Nanobody mutations against Ubiquitin-related modifier 1

Target, Ubiquitin-related modifier 1: MSKPVTVTLEFSGGLETVFNNIKSRKVTIPAPEDGKTLDMGYVVKYLADNLLKGNRDMFVLADKIRPGILVLINDADWELEGEEEYEPKDGDSLLFVSTLHGG

Starting nanobody binder, numbered sequentially along the chain: QVQLVESGGGLVQPGGSLRLSCAASGFPIGHNFMTWVRQAPGKGPEWIADIHRGRTYYRDDSTKGRFTISRDNAKNTLYLQMTSLKPEDTALYYCTAIVRLGPGSRRPESYRGPGTQVTVSS

Predicted starting complex, target first:
Amino acid sequence: MSKPVTVTLEFSGGLETVFNNIKSRKVTIPAPEDGKTLDMGYVVKYLADNLLKGNRDMFVLADKIRPGILVLINDADWELEGEEEYEPKDGDSLLFVSTLHGG
Amino acid sequence: QVQLVESGGGLVQPGGSLRLSCAASGFPIGHNFMTWVRQAPGKGPEWIADIHRGRTYYRDDSTKGRFTISRDNAKNTLYLQMTSLKPEDTALYYCTAIVRLGPGSRRPESYRGPGTQVTVSS
């Protein structure tokens, strides 16, 4: 069973406009109720379902992160960390940079 | 200095075609995240198509069937080919890029151009 995780979420490149204009916030993400792993795939879905306000298409395409969003985990491209399968740890910094407009 | 400059917009009748260009300078565009975005008066921005590492993605299947994103690395230029244009496509169209300047720990930044107006009207 996964445990809840507390992370710092950061948004830029216009993405903050669909997350209540908040550029940075500390969030505790609950463990999945179905016993699945709390990984970045779950985190992205959780953000889209629970924190996002407005046009869902600015963040996800069919429950996967929009291709035009760069994801950094502790300043490293999540490609280097396993992308959707990376399991966040308490204190992790998750930065989402969108190509919506200049920052 | 990063700069993006769009061109190719204009007034076109419904059913017409336009090719938009986005000339980039200050970085080579080969592998950057780049996007075409449009914004109609009184509405929020709407992404149209993304290109990243040679793969392309479209927000809407109907838009994909009419719009095609591409880039020419030798000309350092991003394109949006639009066909079967409709009045609801009327908007300011601009390109964006995520660019990480310089080596080291610099955070990526998002850049956009001033845009090119597309107006579809009889």

Nothing was measured in the lab: the structures and the effects of the mutations were all computed predictions.

The first mutant changed binder threonine 35 to serine, arginine 53 to histidine and proline 108 to phenylalanine. Thr35 (CDR1) had hydrogen-bonded to target Thr99, Arg53 (CDR2) had formed salt bridges with target Asp77 and Glu79, and Pro108 (CDR3) had rested on target Leu70 and Leu72. Our calculations indicated that the set favored complex formation, and it became the parent sequence. In a shifted pose, Ser35 grazed target Gly68, His53 hydrogen-bonded to target Asp77, and Phe108 covered both leucines plus target Leu95 and Val97. Fuller burial of that hydrophobic patch may have helped, although no mutation was isolated.

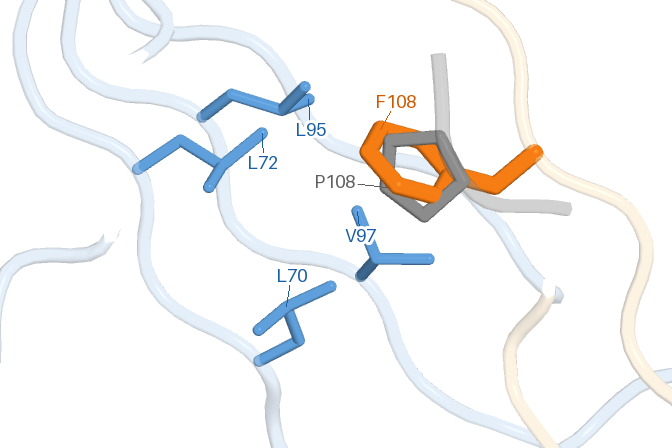
Proline 108 to phenylalanine, with the old side chain gray, the new one orange, and target Leu70, Leu72, Leu95 and Val97 blue. Dashes in these pictures mark polar contacts in a single prediction; the text follows the consensus of the predictions, so the two can differ.

Serine 35 to threonine was combined with arginine 55 to lysine in CDR2 and arginine 106 to tyrosine in CDR3. Ser35 had grazed target Gly68, Arg55 had lain against target Glu79, and Arg106 had formed salt bridges with target Glu10 and Asp75. With these mutations in the binder, predicted affinity fell sharply, and the parent sequence was kept. The mutant could not be placed reliably on the target, so blaming the lost charge at 106 was only a guess.

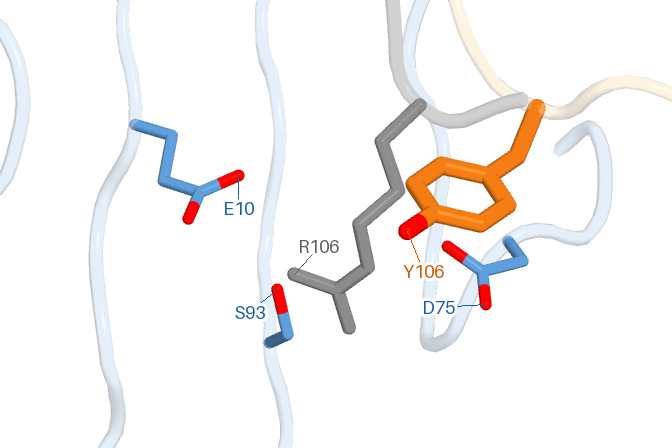
Arginine 106 to tyrosine, with target Glu10, Asp75 and Ser93.

Phenylalanine 33 to methionine replaced a CDR1 ring that had sat against target Gly68, Ile69 and Leu70. The predicted effect on binding was favorable, and the mutation was carried forward. Met33 touched the same residues, while binder Pro45 gained contact with target Met58 and binder Tyr57 with target Arg66. A flexible hydrophobic chain may have fitted this surface more easily than a rigid ring.

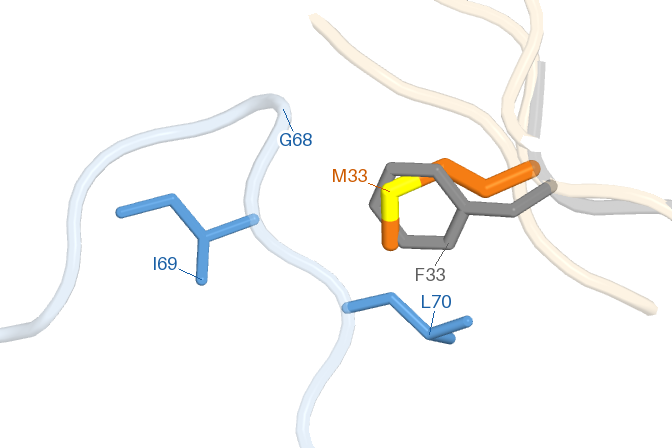
Phenylalanine 33 to methionine, with target Gly68, Ile69 and Leu70.

The next mutant changed serine 35 to asparagine and, in CDR2, aspartate 50 to asparagine and arginine 59 to lysine. Ser35 had grazed target Gly68, Asp50 had touched target Pro67 and hydrogen-bonded to the Gly68 backbone, and Arg59 had leaned on target Leu61. Binding was expected to decrease greatly relative to the parent sequence, which was retained. Asn35 reached target Thr99, but Asn50 lost the backbone bond and Lys59 had no lasting contact. Either loss could have mattered.

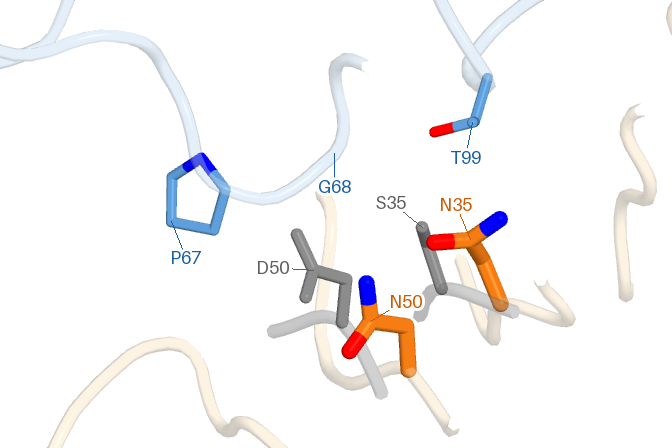
Aspartate 50 to asparagine and serine 35 to asparagine, with target Pro67, Gly68 and Thr99.

Serine 35 to threonine was then made alone, adding a methyl group where the binder had only brushed target Gly68. Our calculations indicated that it was about neutral toward complex formation, and it was not kept. Thr35 sat more firmly on Gly68, while binder His52 lost a hydrogen bond to target Asp77. Either small hydroxyl side chain appeared acceptable here.

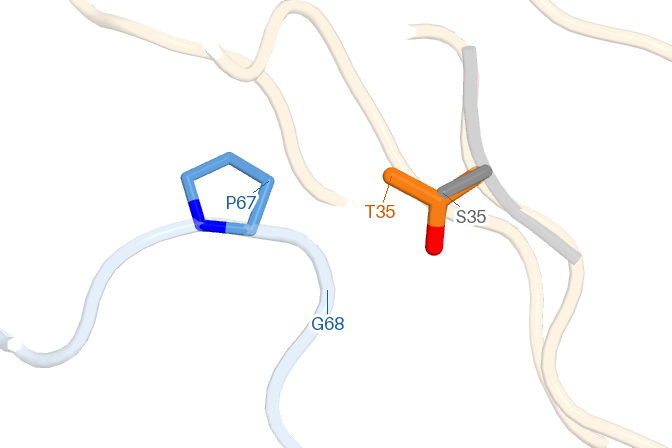
Serine 35 to threonine, with target Pro67 and Gly68.

Arginine 59 to glutamate reversed the charge of the binder residue lying against target Leu61. With this mutation in place, modelled affinity dropped steeply, and Arg59 stayed. Glu59 still touched Leu61, but binder Tyr57 lost its backbone bond to target Ile65 and its contact with target Arg66, bonding to target Glu83 instead. The new carboxylate may have been repelled by target Asp57, which had paired with Arg59 in the starting design.

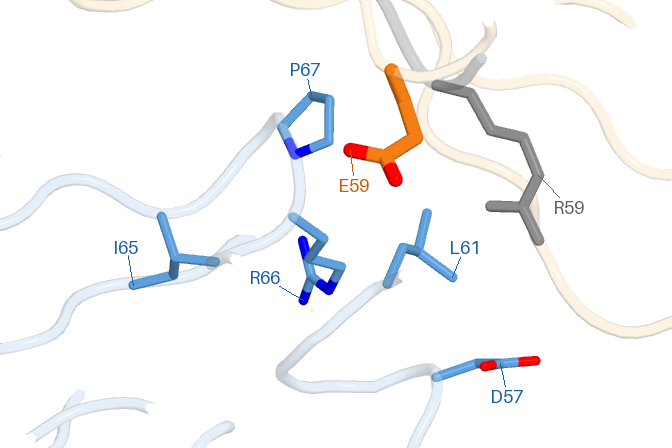
Arginine 59 to glutamate, with target Asp57, Leu61, Ile65, Arg66 and Pro67.

Histidine 52 to isoleucine in CDR2 was paired with glutamate 109 to asparagine in CDR3. His52 had touched target Leu70 and hydrogen-bonded to target Asp77, whereas Glu109 had no regular partner on the target. The prediction for the pair was strongly unfavorable, and both were dropped. Ile52 lay against Asp77, and Asn109 remained out of contact. Putting a nonpolar group beside a carboxylate was a likely cost, although an indirect effect from position 109 was not excluded.

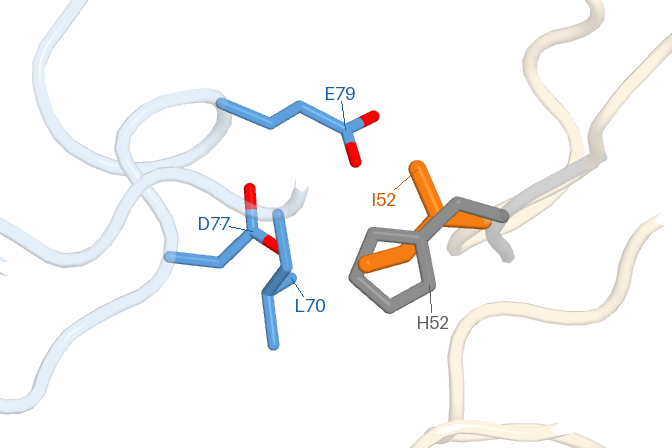
Histidine 52 to isoleucine, with target Leu70, Asp77 and Glu79.

Another mutant combined tyrosine 57 to arginine in CDR2 with phenylalanine 108 to valine. Tyr57 had lain along target Ile65, Arg66 and Pro67, bonding to the Ile65 backbone, and Phe108 had covered the target's hydrophobic patch. Binding was expected to stay about level with the parent sequence, which was left unchanged. Arg57 touched Pro67 and hydrogen-bonded to the backbone of target Ile69, while Val108 reached only target Val97. A gain at one site may have offset a loss at the other.

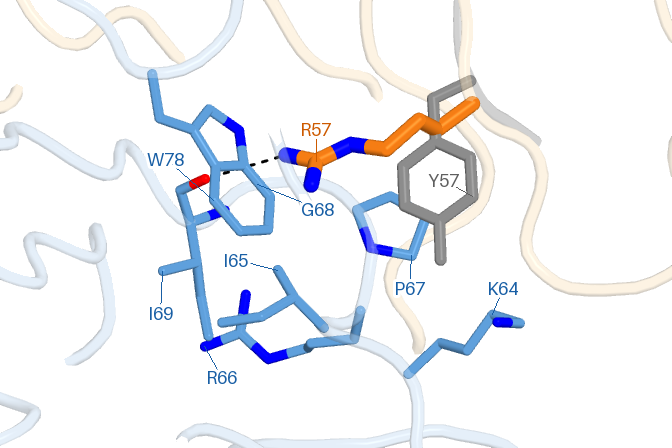
Tyrosine 57 to arginine, with target Lys64 through Ile69 and Trp78.

Arginine 59 to lysine came next, together with phenylalanine 108 to tyrosine. Arg59 had rested on target Leu61, and Phe108 on target Leu70, Leu72, Leu95 and Val97. Our calculations indicated that the pair strongly disfavored complex formation, and it was discarded. Lys59 only skimmed target Leu61 and Pro67, while Tyr108 kept all of the ring's partners. Looser packing at 59 or a hydroxyl on a nonpolar surface could have been responsible.

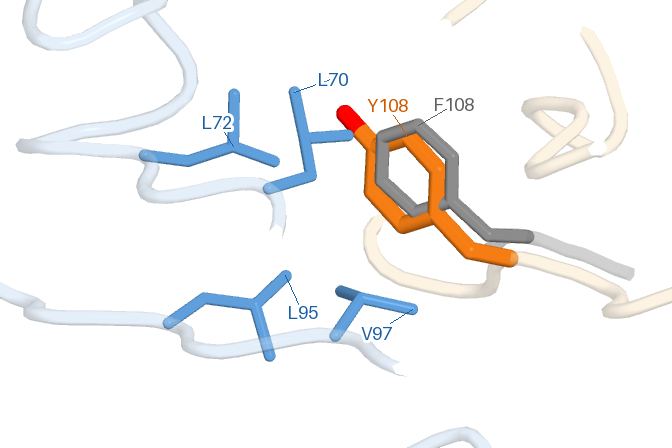
Phenylalanine 108 to tyrosine, with target Leu70, Leu72, Leu95 and Val97.

In CDR3, threonine 96 to tyrosine was made with isoleucine 98 to leucine. Thr96 had touched target Thr99, and Ile98 had spanned target Leu70, Val97, Ser98 and Thr99. When both went into the binder, computed affinity fell a long way, so neither was kept. Tyr96 still met Thr99, but Leu98 lost Ser98, and binder Ser110 lost its bond to that residue's backbone. The added bulk or altered branching may have disturbed a close fit.

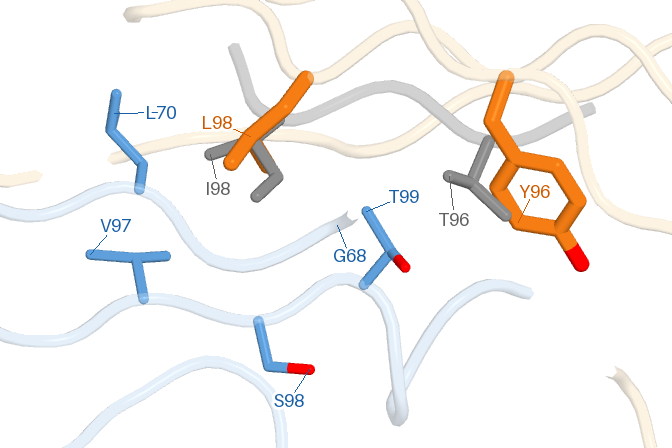
Isoleucine 98 to leucine and threonine 96 to tyrosine, with target Gly68, Leu70, Val97, Ser98 and Thr99.

Two reversions, methionine 33 to phenylalanine and histidine 53 to arginine, were joined with phenylalanine 108 to valine. Met33 had covered target Gly68 through Leu70, His53 had lightly touched target Asp77 and Glu79, and Phe108 had occupied the hydrophobic patch. The computed effect was strongly unfavorable, and the parent sequence stood. Phe33 added target Thr99, Arg53 made only glancing contacts, and Val108 kept only target Val97. Binder Trp47 in the framework also lost target Met58 and Arg66, suggesting poorer packing in more than one place.

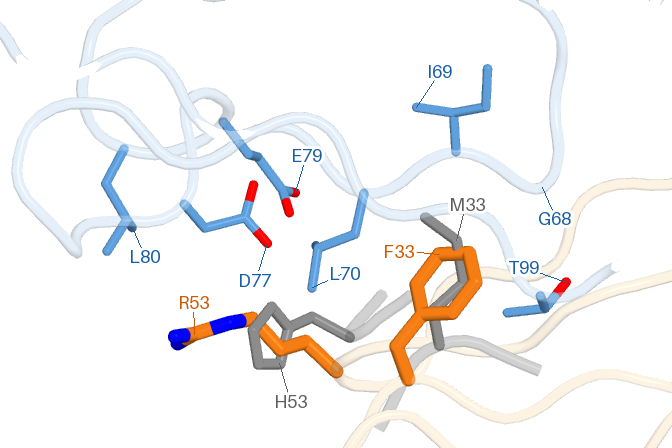
Methionine 33 to phenylalanine and histidine 53 to arginine, with target Gly68 through Leu70, Asp77, Glu79, Leu80 and Thr99.

Serine 35 to threonine was next combined with tyrosine 57 to arginine. Ser35 had brushed target Gly68, and Tyr57 had followed the target loop from Ile65 to Pro67. Binding was expected to increase, and this mutant became the parent sequence. Thr35 settled on Gly68, Arg57 hydrogen-bonded to the backbone of target Ile69, and binder His52 moved its hydrogen bond from target Asp77 to Glu79. Since Thr35 alone had been neutral, the gain pointed to Arg57, at least alongside threonine. Its long, positive side chain may have suited a backbone site near the target's acidic residues.

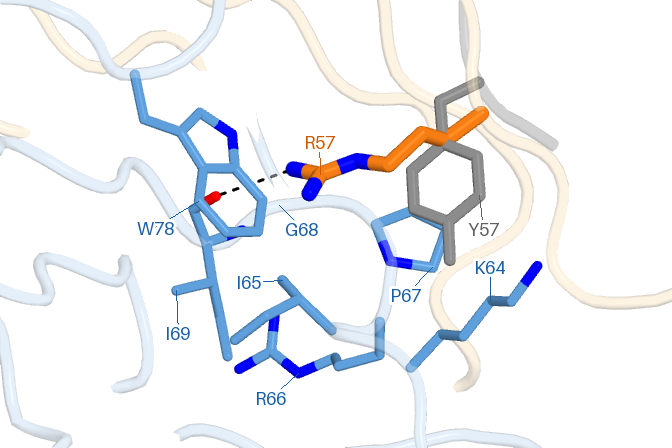
Tyrosine 57 to arginine, with target Lys64 through Ile69 and Trp78.

Histidine 53 to tyrosine and arginine 59 to tyrosine were made together. His53 had hydrogen-bonded to target Asp77 and touched target Glu79 and Leu80, while Arg59 had lain on target Leu61. With both tyrosines in the binder, predicted affinity fell markedly, and they were set aside. Tyr53 kept only Asp77, Tyr59 kept Leu61, and binder Arg55 lost its salt bridge to Glu79. Reduced contact with the target's helix or the missing charge at 59 may have contributed.

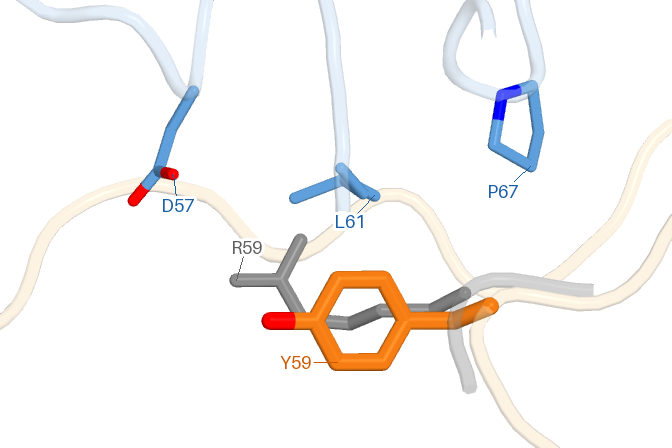
Arginine 59 to tyrosine, with target Asp57, Leu61 and Pro67.

Serine 110 to threonine altered a CDR3 residue that had hydrogen-bonded to the backbone of target Ser98 and touched target Thr99. The prediction was essentially no effect, and Ser110 remained. Thr110 kept the Thr99 contact without the hydrogen bond, which suggested that this bond was dispensable on its own.

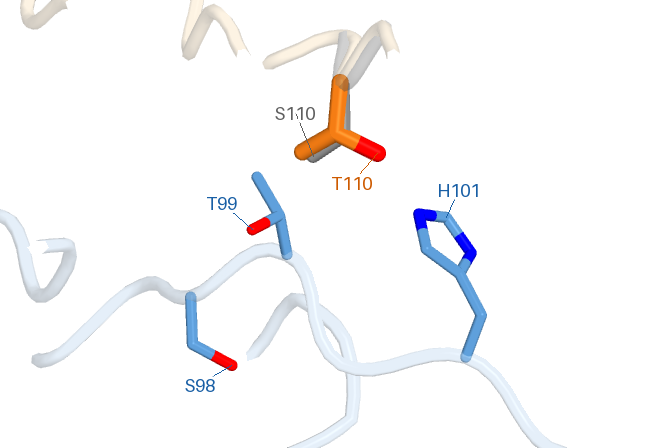
Serine 110 to threonine, with target Ser98, Thr99 and His101.

Methionine 33 to tyrosine was paired with arginine 57 to threonine. Met33 had lain across target Gly68, Ile69 and Leu70, and Arg57 had bonded to the Ile69 backbone. Binding was expected to decrease substantially, so the parent sequence was kept. Tyr33 held the same partners and added backbone hydrogen bonds to Gly68 and Ile69, but Thr57 scarcely reached target Pro67. Binder His52 and His53 lost their bonds to target Glu79 and Asp77, respectively. The new bonds apparently could not make up for a loosened CDR2.

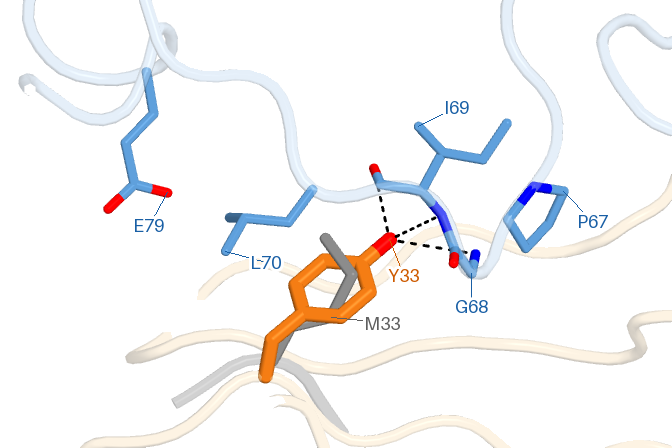
Methionine 33 to tyrosine, with target Pro67 through Leu70 and Glu79.

Arginine 100 to asparagine and arginine 106 to proline were combined in CDR3. Arg100 had formed a salt bridge with target Asp77, and Arg106 had paired with target Glu10 and Asp75 and hydrogen-bonded to target Ser93. Our calculations indicated that these mutations heavily disfavored complex formation, and they were not adopted. Asn100 had no stable contact, and Pro106 only grazed target Ser12. Binder Arg107 picked up Asp75, but this probably did not replace the lost charge pairing.

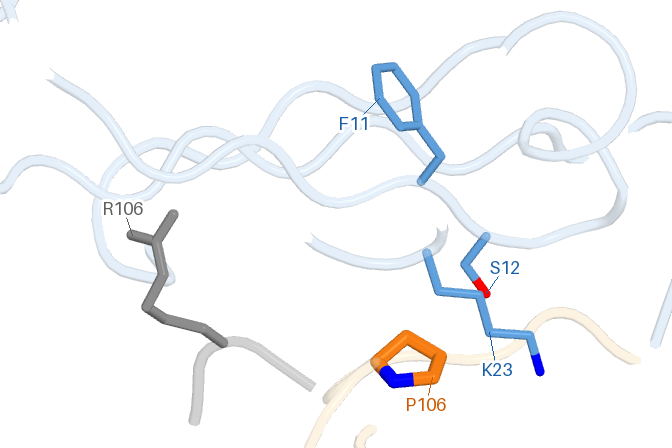
Arginine 106 to proline, with the old binder laid onto the new pose, beside target Phe11, Ser12 and Lys23.

Arginine 106 to lysine changed only the binder residue that had engaged target Glu10, Asp75 and Ser93. With lysine in place, predicted affinity roughly held, and the parent sequence was unchanged. Lys106 kept the Glu10 salt bridge and still touched Asp75, but lost the Asp75 salt bridge and the Ser93 bond. A positive charge reaching Glu10 seemed to be sufficient.

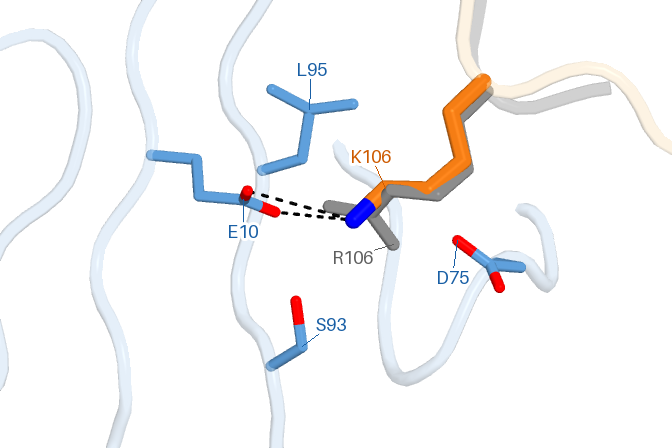
Arginine 106 to lysine, with target Glu10, Asp75, Ser93 and Leu95.

The best design carried phenylalanine 33 to methionine, arginine 53 to histidine, tyrosine 57 to arginine and proline 108 to phenylalanine, with position 35 back at threonine. Its interface was modelled with confidence, and it was predicted to bind far better than the starting design.

Final sequence: QVQLVESGGGLVQPGGSLRLSCAASGFPIGHNMMTWVRQAPGKGPEWIADIHHGRTRYRDDSTKGRFTISRDNAKNTLYLQMTSLKPEDTALYYCTAIVRLGPGSRRFESYRGPGTQVTVSS

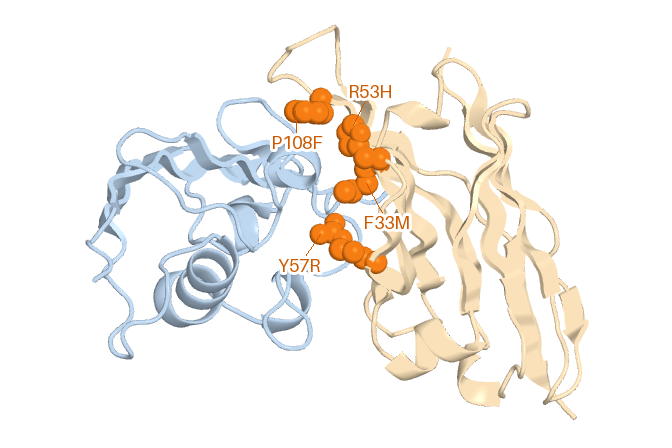
The whole final complex, with the target pale blue, the binder pale orange and the side chains that differ from the start as orange spheres.

Overall, the predictions favored hydrophobic cover for the target's strands, with binder Phe108 and Ile98 around target Leu70, Leu72 and Val97, and a flexible Met33 over target Gly68 through Leu70. Along the adjoining target loop, they favored binder Asp50 and Arg57 as backbone hydrogen-bond partners, a small hydroxyl residue at 35, and Arg59 against target Leu61, with framework Trp47 packed nearby. The target's acidic residues were best met by hydrogen-bonding or positive side chains: binder His52, His53, Arg55 and Arg100 around target Asp77, Glu79 and Glu83, and arginine or lysine at binder position 106 for target Glu10. Binder position 110 accepted serine or threonine.

The clearest thing to avoid in the binder was glutamate at 59. The predictions also disfavored mutants that otherwise replaced Arg59, removed the charge at 50, 100 or 106, made 52 nonpolar, put an aromatic ring back at 33, or reshaped 96 and 98, although each of those mutations was seen only in combination with others.